The surface covered here on the glutaredoxin domain-containing protein is a hydrophobic strip edged with lysines. It runs across helices, an exposed strand edge and the loops between them. Every structure and every outcome below is computed, not measured: a binding change reflects how a structure prediction model rates the interface of each variant, and whether any of these designs binds in reality is unknown.

Target sequence: MNKTPIVFSMEGCPHCDNLKKQLKERKIDFIEKDVDKKENEVLYESFSKKVDSTYLPAVLIGKKAFIAEKSYKTIDQAVDIIESYLQELSHRENR

Starting binder, a 68-residue minibinder: DPDPDAAVVLEFRAPTRDGDVLEGWVIDESGDRDEALREARELARWFADFVNPNADAAITIRVRASSN

Computed backbone of the complex, before any changes:
């Protein structure tokens, strides 16, 4: 049911930090998965192979992926995309 | 039990007014390719309308990795 965004990130990633900050400012819940942590290693390698990209930050909402440099060029744009898509999903599910 | 080799990965592209192409992905590990295609078409239409609301630009959907 819940389509909580998963944000793939790493330490020392300014764009990742900016995305997380802006999502928090808009009060958008998300799950952070640090790609350098052991518990996320298999998931991220599988994800990055499927989308053929290791650019960060990357956002997964349900089965849909949005990748830095491919789906958005700026973090402002990324946050707008995420917020608007979540609103679209909520509108379709909410009666 | 997801099967990574059976996952459907659909890449869609939506052109912007400036001629750039923005991309998105649908990753379906269930193996239900018809459902994944429906979701990809729905997302691609939404994405195109969102990033370029005044254009009737065609959207390309490509199947990658796990369907071939």
């Amino acid at each position: 049911m819940n389509k909580t965004p998963i944000v793939f990130s790493m330490e020392g990633c300014p764009h990742c930090d900016n995305l997380k900050k802006q999502l928090k400012e808009r009060k958008i819940d998300f799950i952070e998965k640090d790609v350098d942590k052991k518990e996320n290693e298999v998931l991220y390698e599988s994800f990055s192979k499927k989308v053929d990209s290791t650019y960060l930050p990357a956002v997964l909402i349900g089965k849909k992926a949005f990748i830095a440099e491919k789906s958005y060029k700026t973090i402002d744009q990324a946050v707008d995309i995420i917020e608007s898509y979540l609103q679209e999903l909520s509108h379709r599910e909410n009666r | 039990d997801p099967d990574p080799d059976a996952a459907v990965v659909l890449e869609f592209r939506a052109p912007t007014r400036d001629g750039d192409v923005l991309e998105g992905w649908v990753i379906d590990e269930s193996g239900d390719r018809d459902e994944a295609l429906r979701e990809a078409r729905e997302l691609a239409r939404w994405f195109a309308d969102f990033v370029n609301p005044n254009a009737d630009a065609a959207i390309t959907i490509r199947v990658r990795a796990s369907s071939n």

Two parts of the starting binder do most of the work. Strand 2 lies along the target's edge strand, where E23, W25 and I27 form backbone hydrogen bonds with the target's K70, A65 and K63. The W25 side chain packs on V51, A65, I67 and K70, and I27 packs on F47, K50 and V51. Helix 1 covers the neighbouring patch: L43, W46, F47 and F50 of the binder meet K64, F66, D80, I81, S84, Y85 and E88 of the target. Acidic binder residues surround this core, with D28, E29, E39 and E42 forming salt bridges to the target's K63, K50, K63/K64 and R92.

## Variant 1: I27->K/L43->K

Both mutations replace a hydrophobic binder residue with lysine. I27, on strand 2, packs on the target's F47, K50 and V51, while L43, on helix 1, packs on K64, F66 and Y85. Predicted affinity falls sharply, and the starting design remains the best design so far. The model no longer places the binder reliably, so no new contacts can be described. A likely reason is charge: both lysines would sit in greasy contacts that already have target lysines beside them.

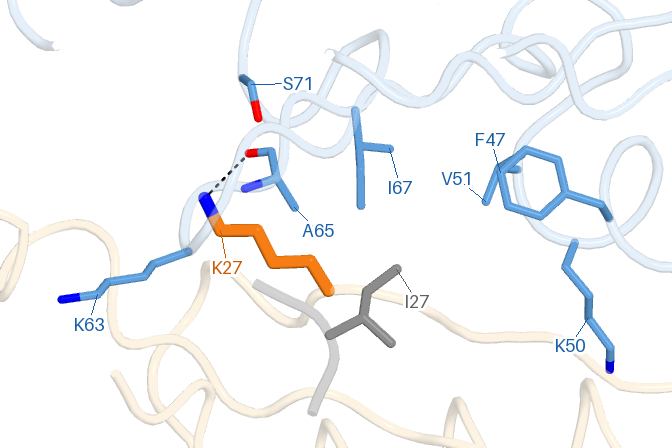
Close-up of I27->K near target residues F47, K50, V51 and K63, with the old side chain gray, the new one orange and the target's residues blue. In every panel, a dashed line is a polar contact in that particular model; the text counts only contacts that most of the models share.

## Variant 2: I27->L/F50->E

I27 changes to leucine, a hydrophobic residue of the same size. F50, which packs from helix 1 on the target's D80, I81 and S84, becomes glutamate. This variant is expected to be a weaker binder, and the best design so far is unchanged. Its predicted placement is too uncertain to read contacts from. The glutamate probably contributes, since it would bring negative charge towards the target's D80 and give up an aromatic contact with I81, but the share due to I27->L cannot be separated.

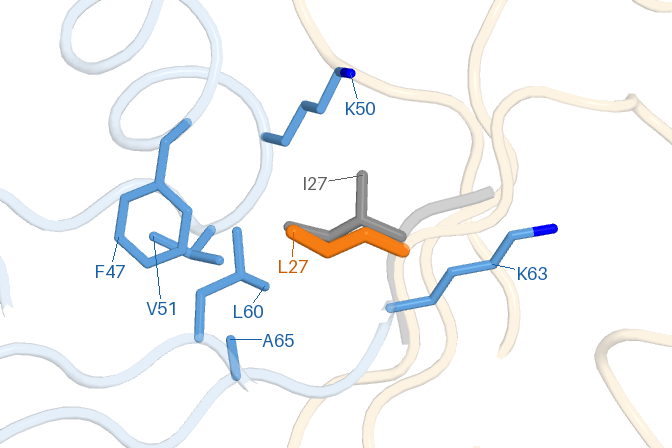
Close-up of I27->L with target residues F47, K50, V51 and K63.

## Variant 3: L43->F

This single mutation exchanges one hydrophobic side chain for a larger, aromatic one. L43 sits on helix 1 against the target's K64, F66 and Y85. Predicted affinity rises strongly, and the variant becomes the best design so far. F43 keeps all three of those partners, while elsewhere the binder's A7 now packs on K50 and E39 packs on K64. The gain plausibly comes from the larger aromatic surface that F43 offers to F66 and Y85.

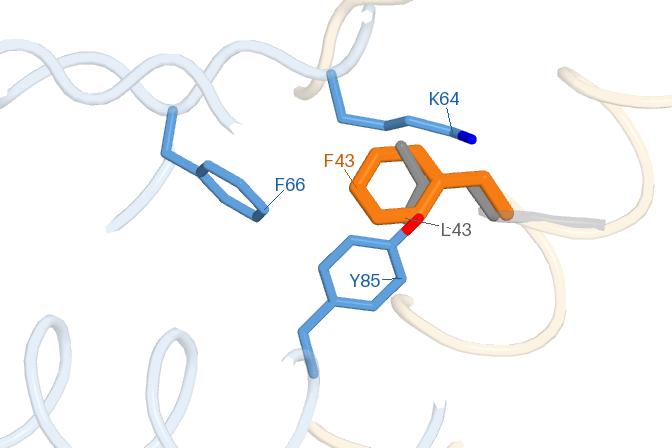
Close-up of L43->F with target residues K64, F66 and Y85.

## Variant 4: I27->F/F47->I/R64->Q

Three positions change on the design carrying F43. I27 packs on the target's F47 and K50, and binder F47 packs on F66, S71 and I81. R64, on strand 3, makes a side-chain hydrogen bond to the backbone of K50. The variant is expected to be a much weaker binder, so the F43 design is retained. The model gives no dependable arrangement for the complex. The mutations enlarge one hydrophobic residue, shrink another and remove a positive charge, and nothing here shows which of them matters most.

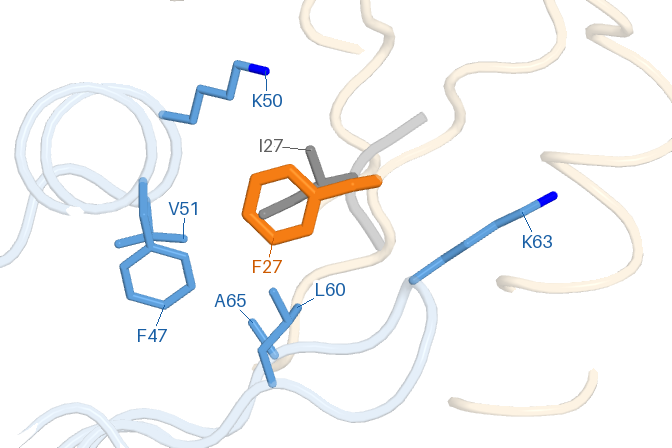
Close-up of I27->F with target residues F47, K50, V51 and K63.

## Variant 5: L22->E/W46->F

L22, near the start of strand 2, packs on the target's S71 and K73. W46, in the middle of helix 1, packs on I81, S84, Y85 and E88. Glutamate and phenylalanine replace them. Predicted affinity drops by a large margin, and the best design so far stays in place. Once more the complex has no trustworthy predicted geometry. Phenylalanine is smaller than tryptophan and may cover less of the I81 and Y85 surface, though the simultaneous loss of L22 leaves the cause open.

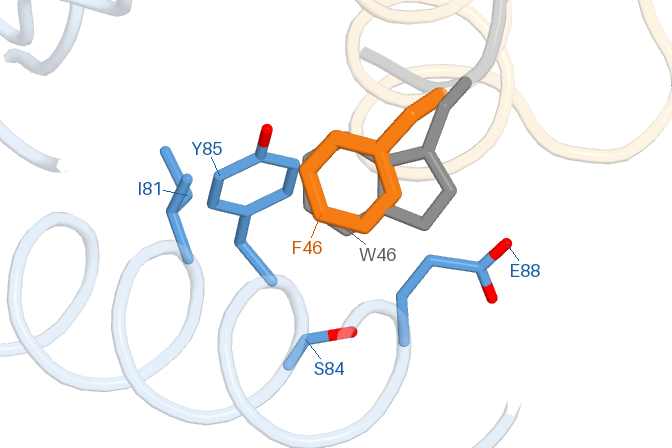
Close-up of W46->F with target residues I81, S84, Y85 and E88.

## Variant 6: S67->A

S67 lies in the loop near the binder's C-terminus and has no lasting contact with the target. Alanine removes its hydroxyl group. Predicted affinity is essentially unchanged, and the mutation is not carried forward. A67 has no steady partner on the target either, which fits the flat result.

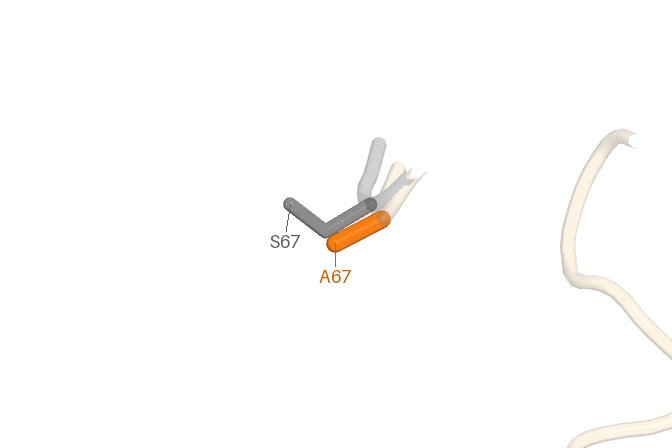
Close-up of S67->A, with no target residue close enough to be drawn.

## Variant 7: I27->A/W46->F

Here I27, which packs on the target's F47 and K50, is cut back to alanine. W46, against I81, S84, Y85 and E88, again becomes phenylalanine. The variant is expected to bind far more weakly than the best design so far, which is kept. No firm binding arrangement emerges from the prediction. Both mutations reduce hydrophobic side-chain size, so lost packing is a reasonable inference, but the two effects remain entangled.

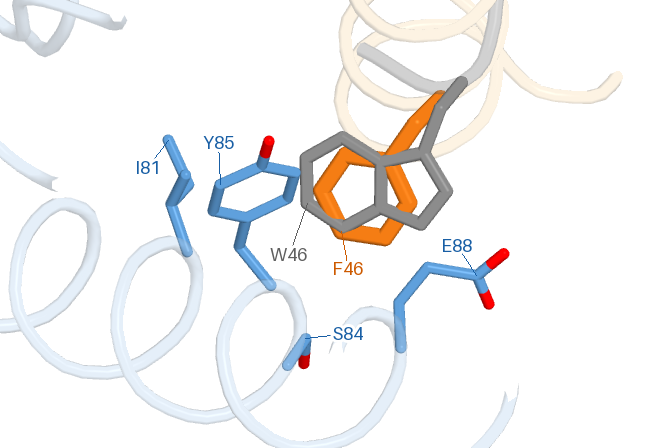
Close-up of W46->F with target residues I81, S84, Y85 and E88.

## Variant 8: E23->D/S30->D

E23, on strand 2, forms backbone hydrogen bonds with the target's K70 and S71, and its side chain packs on K70. S30 is in the loop after the strand and has no steady contact. Both become aspartate. Predicted affinity falls steeply, and the best design so far does not change. Yet D23 keeps every one of E23's contacts, and D30 remains without a partner. The contacts therefore do not explain the size of the drop, nor do they show which mutation causes it.

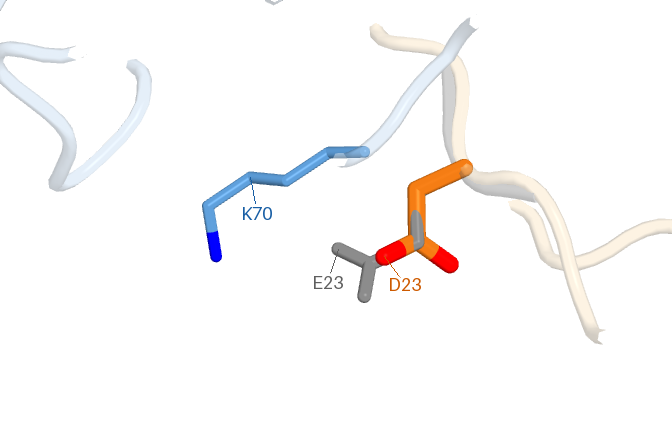
Close-up of E23->D with target residue K70.

## Variant 9: E23->W/E39->W/F50->L

Two acidic residues become tryptophan and one aromatic residue becomes leucine. E23 holds K70 and S71 of the target, E39 forms salt bridges with K63 and K64, and F50 packs on D80, I81 and S84. This is expected to be a much weaker binder, and the F43 design remains the reference. The interface cannot be resolved with confidence. Losing two negative charges beside a lysine-rich surface may contribute, although the change at F50 comes with it.

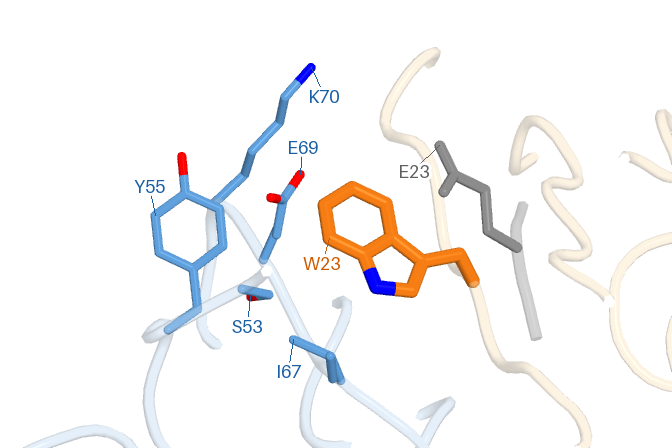
Close-up of E23->W with target residues S53, Y55, I67, E69 and K70.

## Variant 10: E23->M/E39->Q/F43->Y

E23 and E39 lose their charge, becoming methionine and glutamine. They start from the same contacts as before, with K70 and S71 for E23 and with K63 and K64 for E39. F43, packed on the target's K64, F66 and Y85, gains a hydroxyl group as tyrosine. Predicted affinity again falls heavily, and the best design so far stands. There is no reliable pose from which to read new contacts. Tyrosine adds polarity to a mostly hydrophobic contact, but its effect cannot be isolated from the two lost charges.

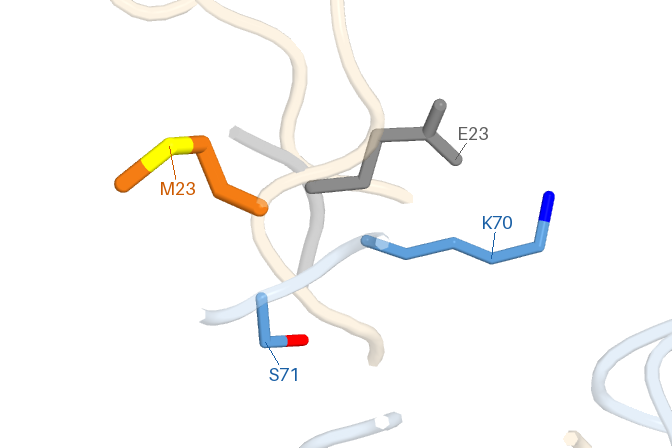
Close-up of E23->M, with the variant laid onto the earlier design's pose, near target residues K70 and S71.

## Variant 11: D20->Q/E39->L

D20, at the start of strand 2, makes only marginal contact with the target's K73. E39 forms salt bridges with K63 and K64 and also packs on K64. The mutations make one residue neutral and the other hydrophobic. Predicted affinity stays about level, so neither is adopted. Q20 remains at the margin near K73, while L39 packs on K63 without a salt bridge. Elsewhere, D28 gains packing on K63, W25 loses A65 and V26 loses K64. Packing against the long lysine side chain may offset the lost charge pairing.

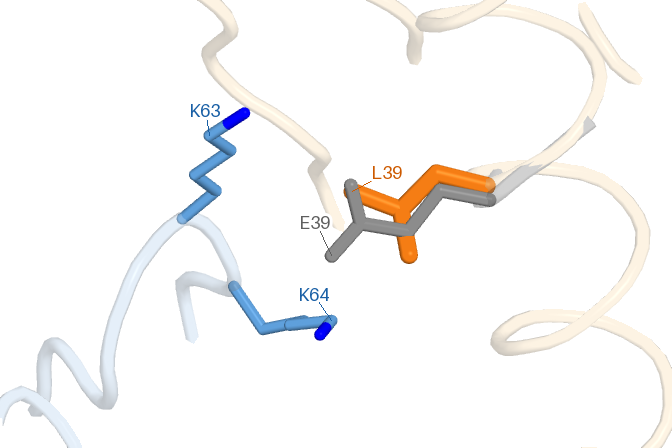
Close-up of E39->L with target residues K63 and K64.

## Variant 12: W25->I/F50->W

Tryptophan leaves strand 2 and another enters helix 1. W25 packs on the target's V51, A65, I67 and K70 and shares backbone hydrogen bonds with A65. F50 packs on D80, I81 and S84. Predicted affinity rises, and this variant is the new best design so far. I25 keeps V51, A65 and the backbone pairing, but gives up I67 and K70. W50 retains F50's partners and adds packing on Q77 and a hydrogen bond to S84. The new contacts at W50 could account for the improvement, but the mutations arrive together and I25 may also help.

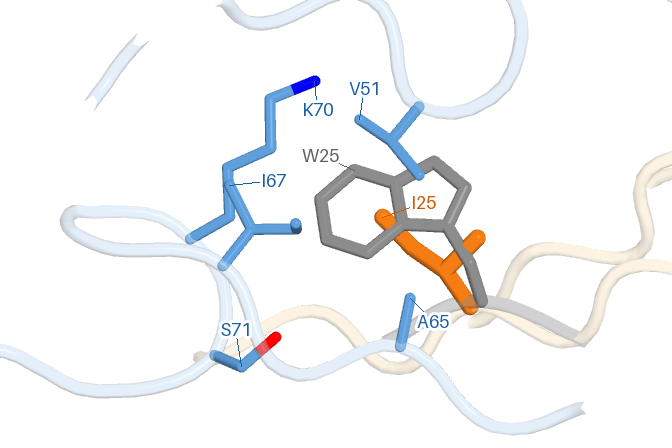
Close-up of W25->I with target residues V51, A65, I67, K70 and S71.

## Variant 13: S67->A

The same loop mutation returns, now on the design with I25, F43 and W50. S67 still has no steady contact with the target. The predicted affinity barely moves, and the serine stays. A67 finds no partner in this background either, consistent with a position that has little influence when changed alone.

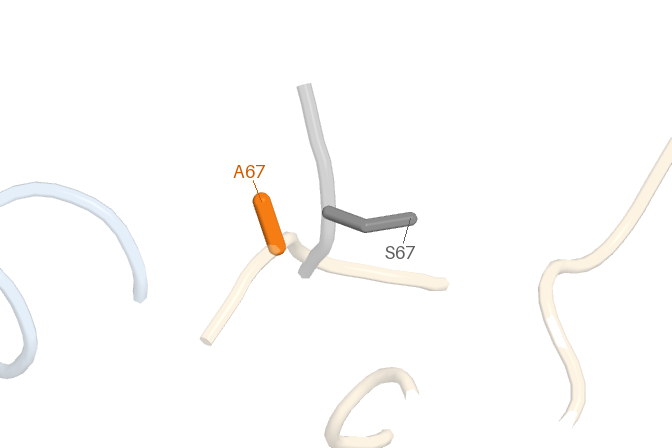
Close-up of S67->A, with no target residue close enough to be drawn.

## Variant 14: P4->W

P4 belongs to the N-terminal loop, away from the target. Tryptophan puts a large aromatic side chain there. This variant is expected to bind about as well as the best design so far, which is not replaced. W4 makes no steady contact, so its added size brings no visible benefit at the interface.

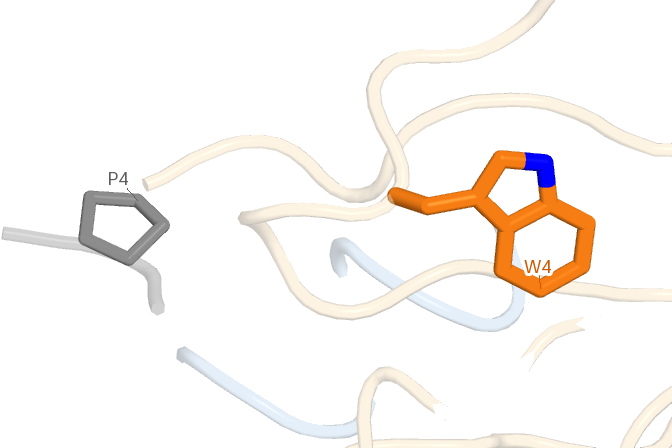
Close-up of P4->W, with the old binder laid onto the new pose and no target residue close enough to be drawn.

## Variant 15: L22->Y

L22 packs on the target's S71 and K73. Tyrosine is larger, aromatic and able to form hydrogen bonds. Predicted affinity falls, and L22 is retained. Y22 still packs on K73 and gains both packing and a hydrogen bond with Q77, but it loses S71. The extra polar contact evidently does not make up for the change, and the contacts alone do not show why.

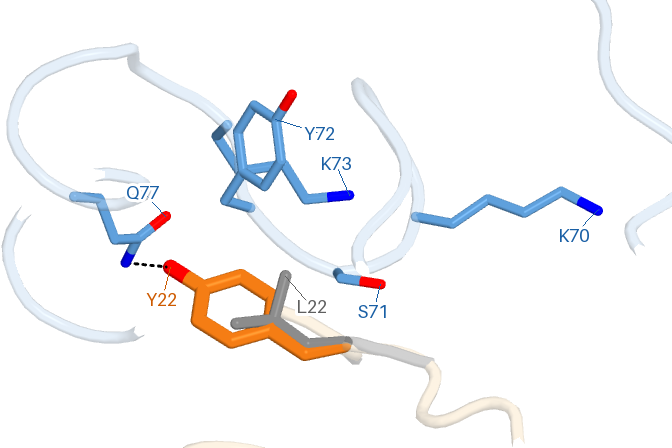
Close-up of L22->Y with target residues S71, K73 and Q77.

## Variant 16: I25->W/W46->N

I25 packs on the target's V51 and A65, and W46 packs on I81, S84, Y85 and E88. The first mutation restores tryptophan on strand 2, while the second puts a small polar residue on helix 1. The variant is expected to be a far weaker binder, leaving the best design so far unchanged. Its binding pose is not predicted with any confidence. Asparagine would offer little hydrophobic surface to I81 and Y85, a probable but unisolated cause.

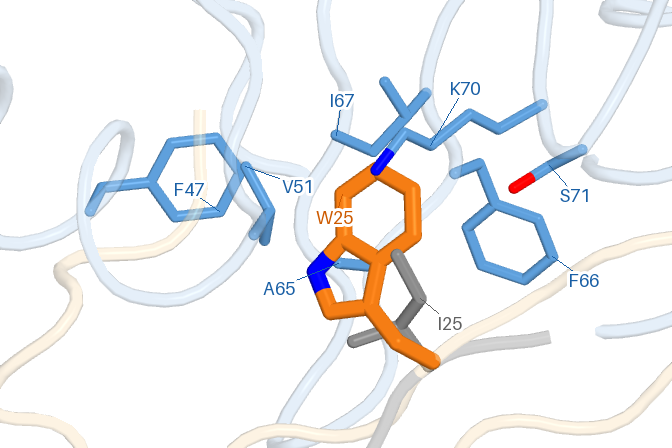
Close-up of I25->W, with the variant laid onto the earlier design's pose, near target residues V51, A65, I67 and K70.

## Variant 17: F47->W

F47 lies on helix 1 and packs on the target's I81. Tryptophan keeps the aromatic character but is bulkier. Predicted affinity falls sharply, and F47 stays. W47 packs on S71 instead of I81. Nearby, W46 also loses I81, W50 loses Q77 and E39 loses its packing on K63. The larger side chain probably does not fit this spot without disturbing its neighbours.

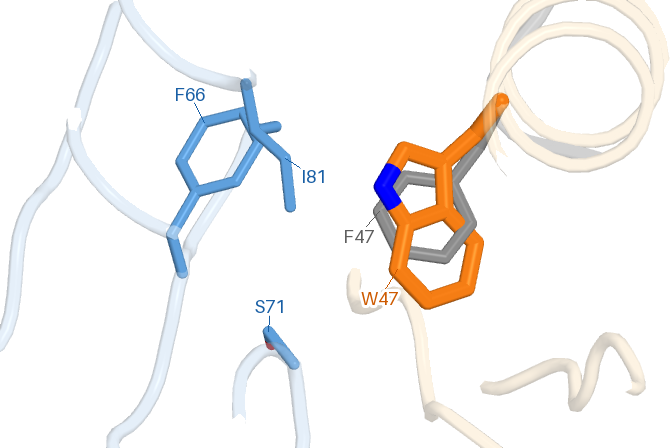
Close-up of F47->W with target residues F66, S71 and I81.

## Variant 18: W50->F/S66->V/S67->A

W50 packs on the target's Q77, D80, I81 and S84 and hydrogen-bonds to S84. S66, at the end of strand 3, packs on K50, while S67 has no steady contact. Predicted affinity rises, and the variant becomes the best design so far. F50 keeps D80, I81 and S84 but loses Q77 and the hydrogen bond. V66 packs on K49 as well as K50, and the backbone of A67 hydrogen-bonds to K49. L22 also gains Y72, and I25 gains I67. The added contacts around K49 may outweigh those lost at position 50, though the three mutations are not separated.

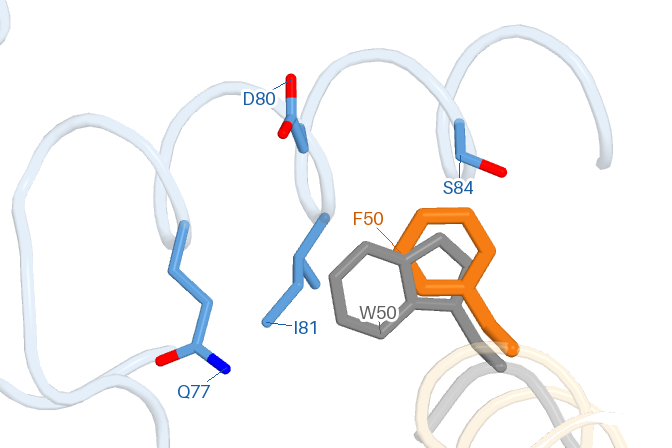
Close-up of W50->F with target residues Q77, D80, I81 and S84.

## The best design overall

The design from variant 18 is the best overall, and its predicted affinity is far above that of the starting binder. It differs from the start by W25->I, L43->F, S66->V and S67->A; position 50 is phenylalanine again.

Final binder sequence: DPDPDAAVVLEFRAPTRDGDVLEGIVIDESGDRDEALREAREFARWFADFVNPNADAAITIRVRAVAN

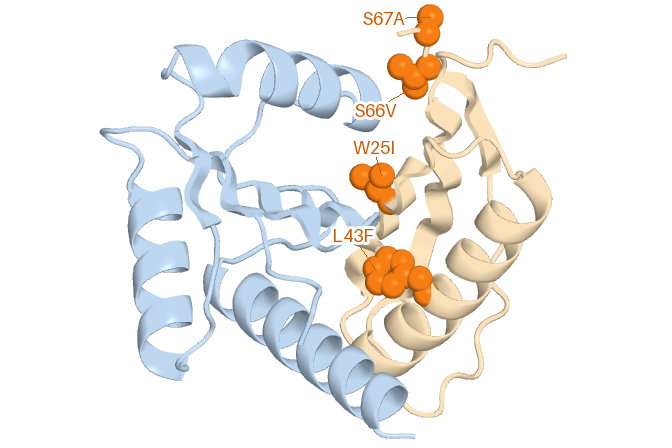
The whole final complex, with the target pale blue, the binder pale orange and the side chains that differ from the start shown as orange spheres.

## What this target wants from a binder

The predictions favor a hydrophobic helix face with acidic residues around it, beside a strand that pairs with the target's edge. The clearest lesson is at position 43, where phenylalanine against K64, F66 and Y85 strongly outperforms leucine on its own. Lysine and tyrosine there appear only in losing combinations.

Position 47 favors phenylalanine over the bulkier tryptophan, which also disturbs its neighbours. At position 46, tryptophan covers I81, S84, Y85 and E88; every variant without it does much worse, but always with a second mutation present. Position 50 accepts phenylalanine or tryptophan in improving combinations, whereas glutamate and leucine occur only in weaker ones.

On the strand, leucine at position 22 is preferred to tyrosine. Isoleucine at position 27 is the safest choice, because lysine, leucine, phenylalanine and alanine all accompany losses, though none was tried alone. Isoleucine at position 25 belongs to both later improvements, but its own contribution is unproven.

The target's lysines favor acidic partners, such as D28 and E29 with K63 and K50. Glutamate at position 23 is worth keeping, with the caution that its replacements were always combined with others. Position 39 is less strict, since leucine there is tolerated alongside D20->Q. V66 and A67 are promising near K49 as part of a combination, while S67->A alone changes little. The main things to avoid are lysine or other polar residues in the hydrophobic core, excess bulk at position 47, and reliance on a new hydrogen bond to repay lost packing.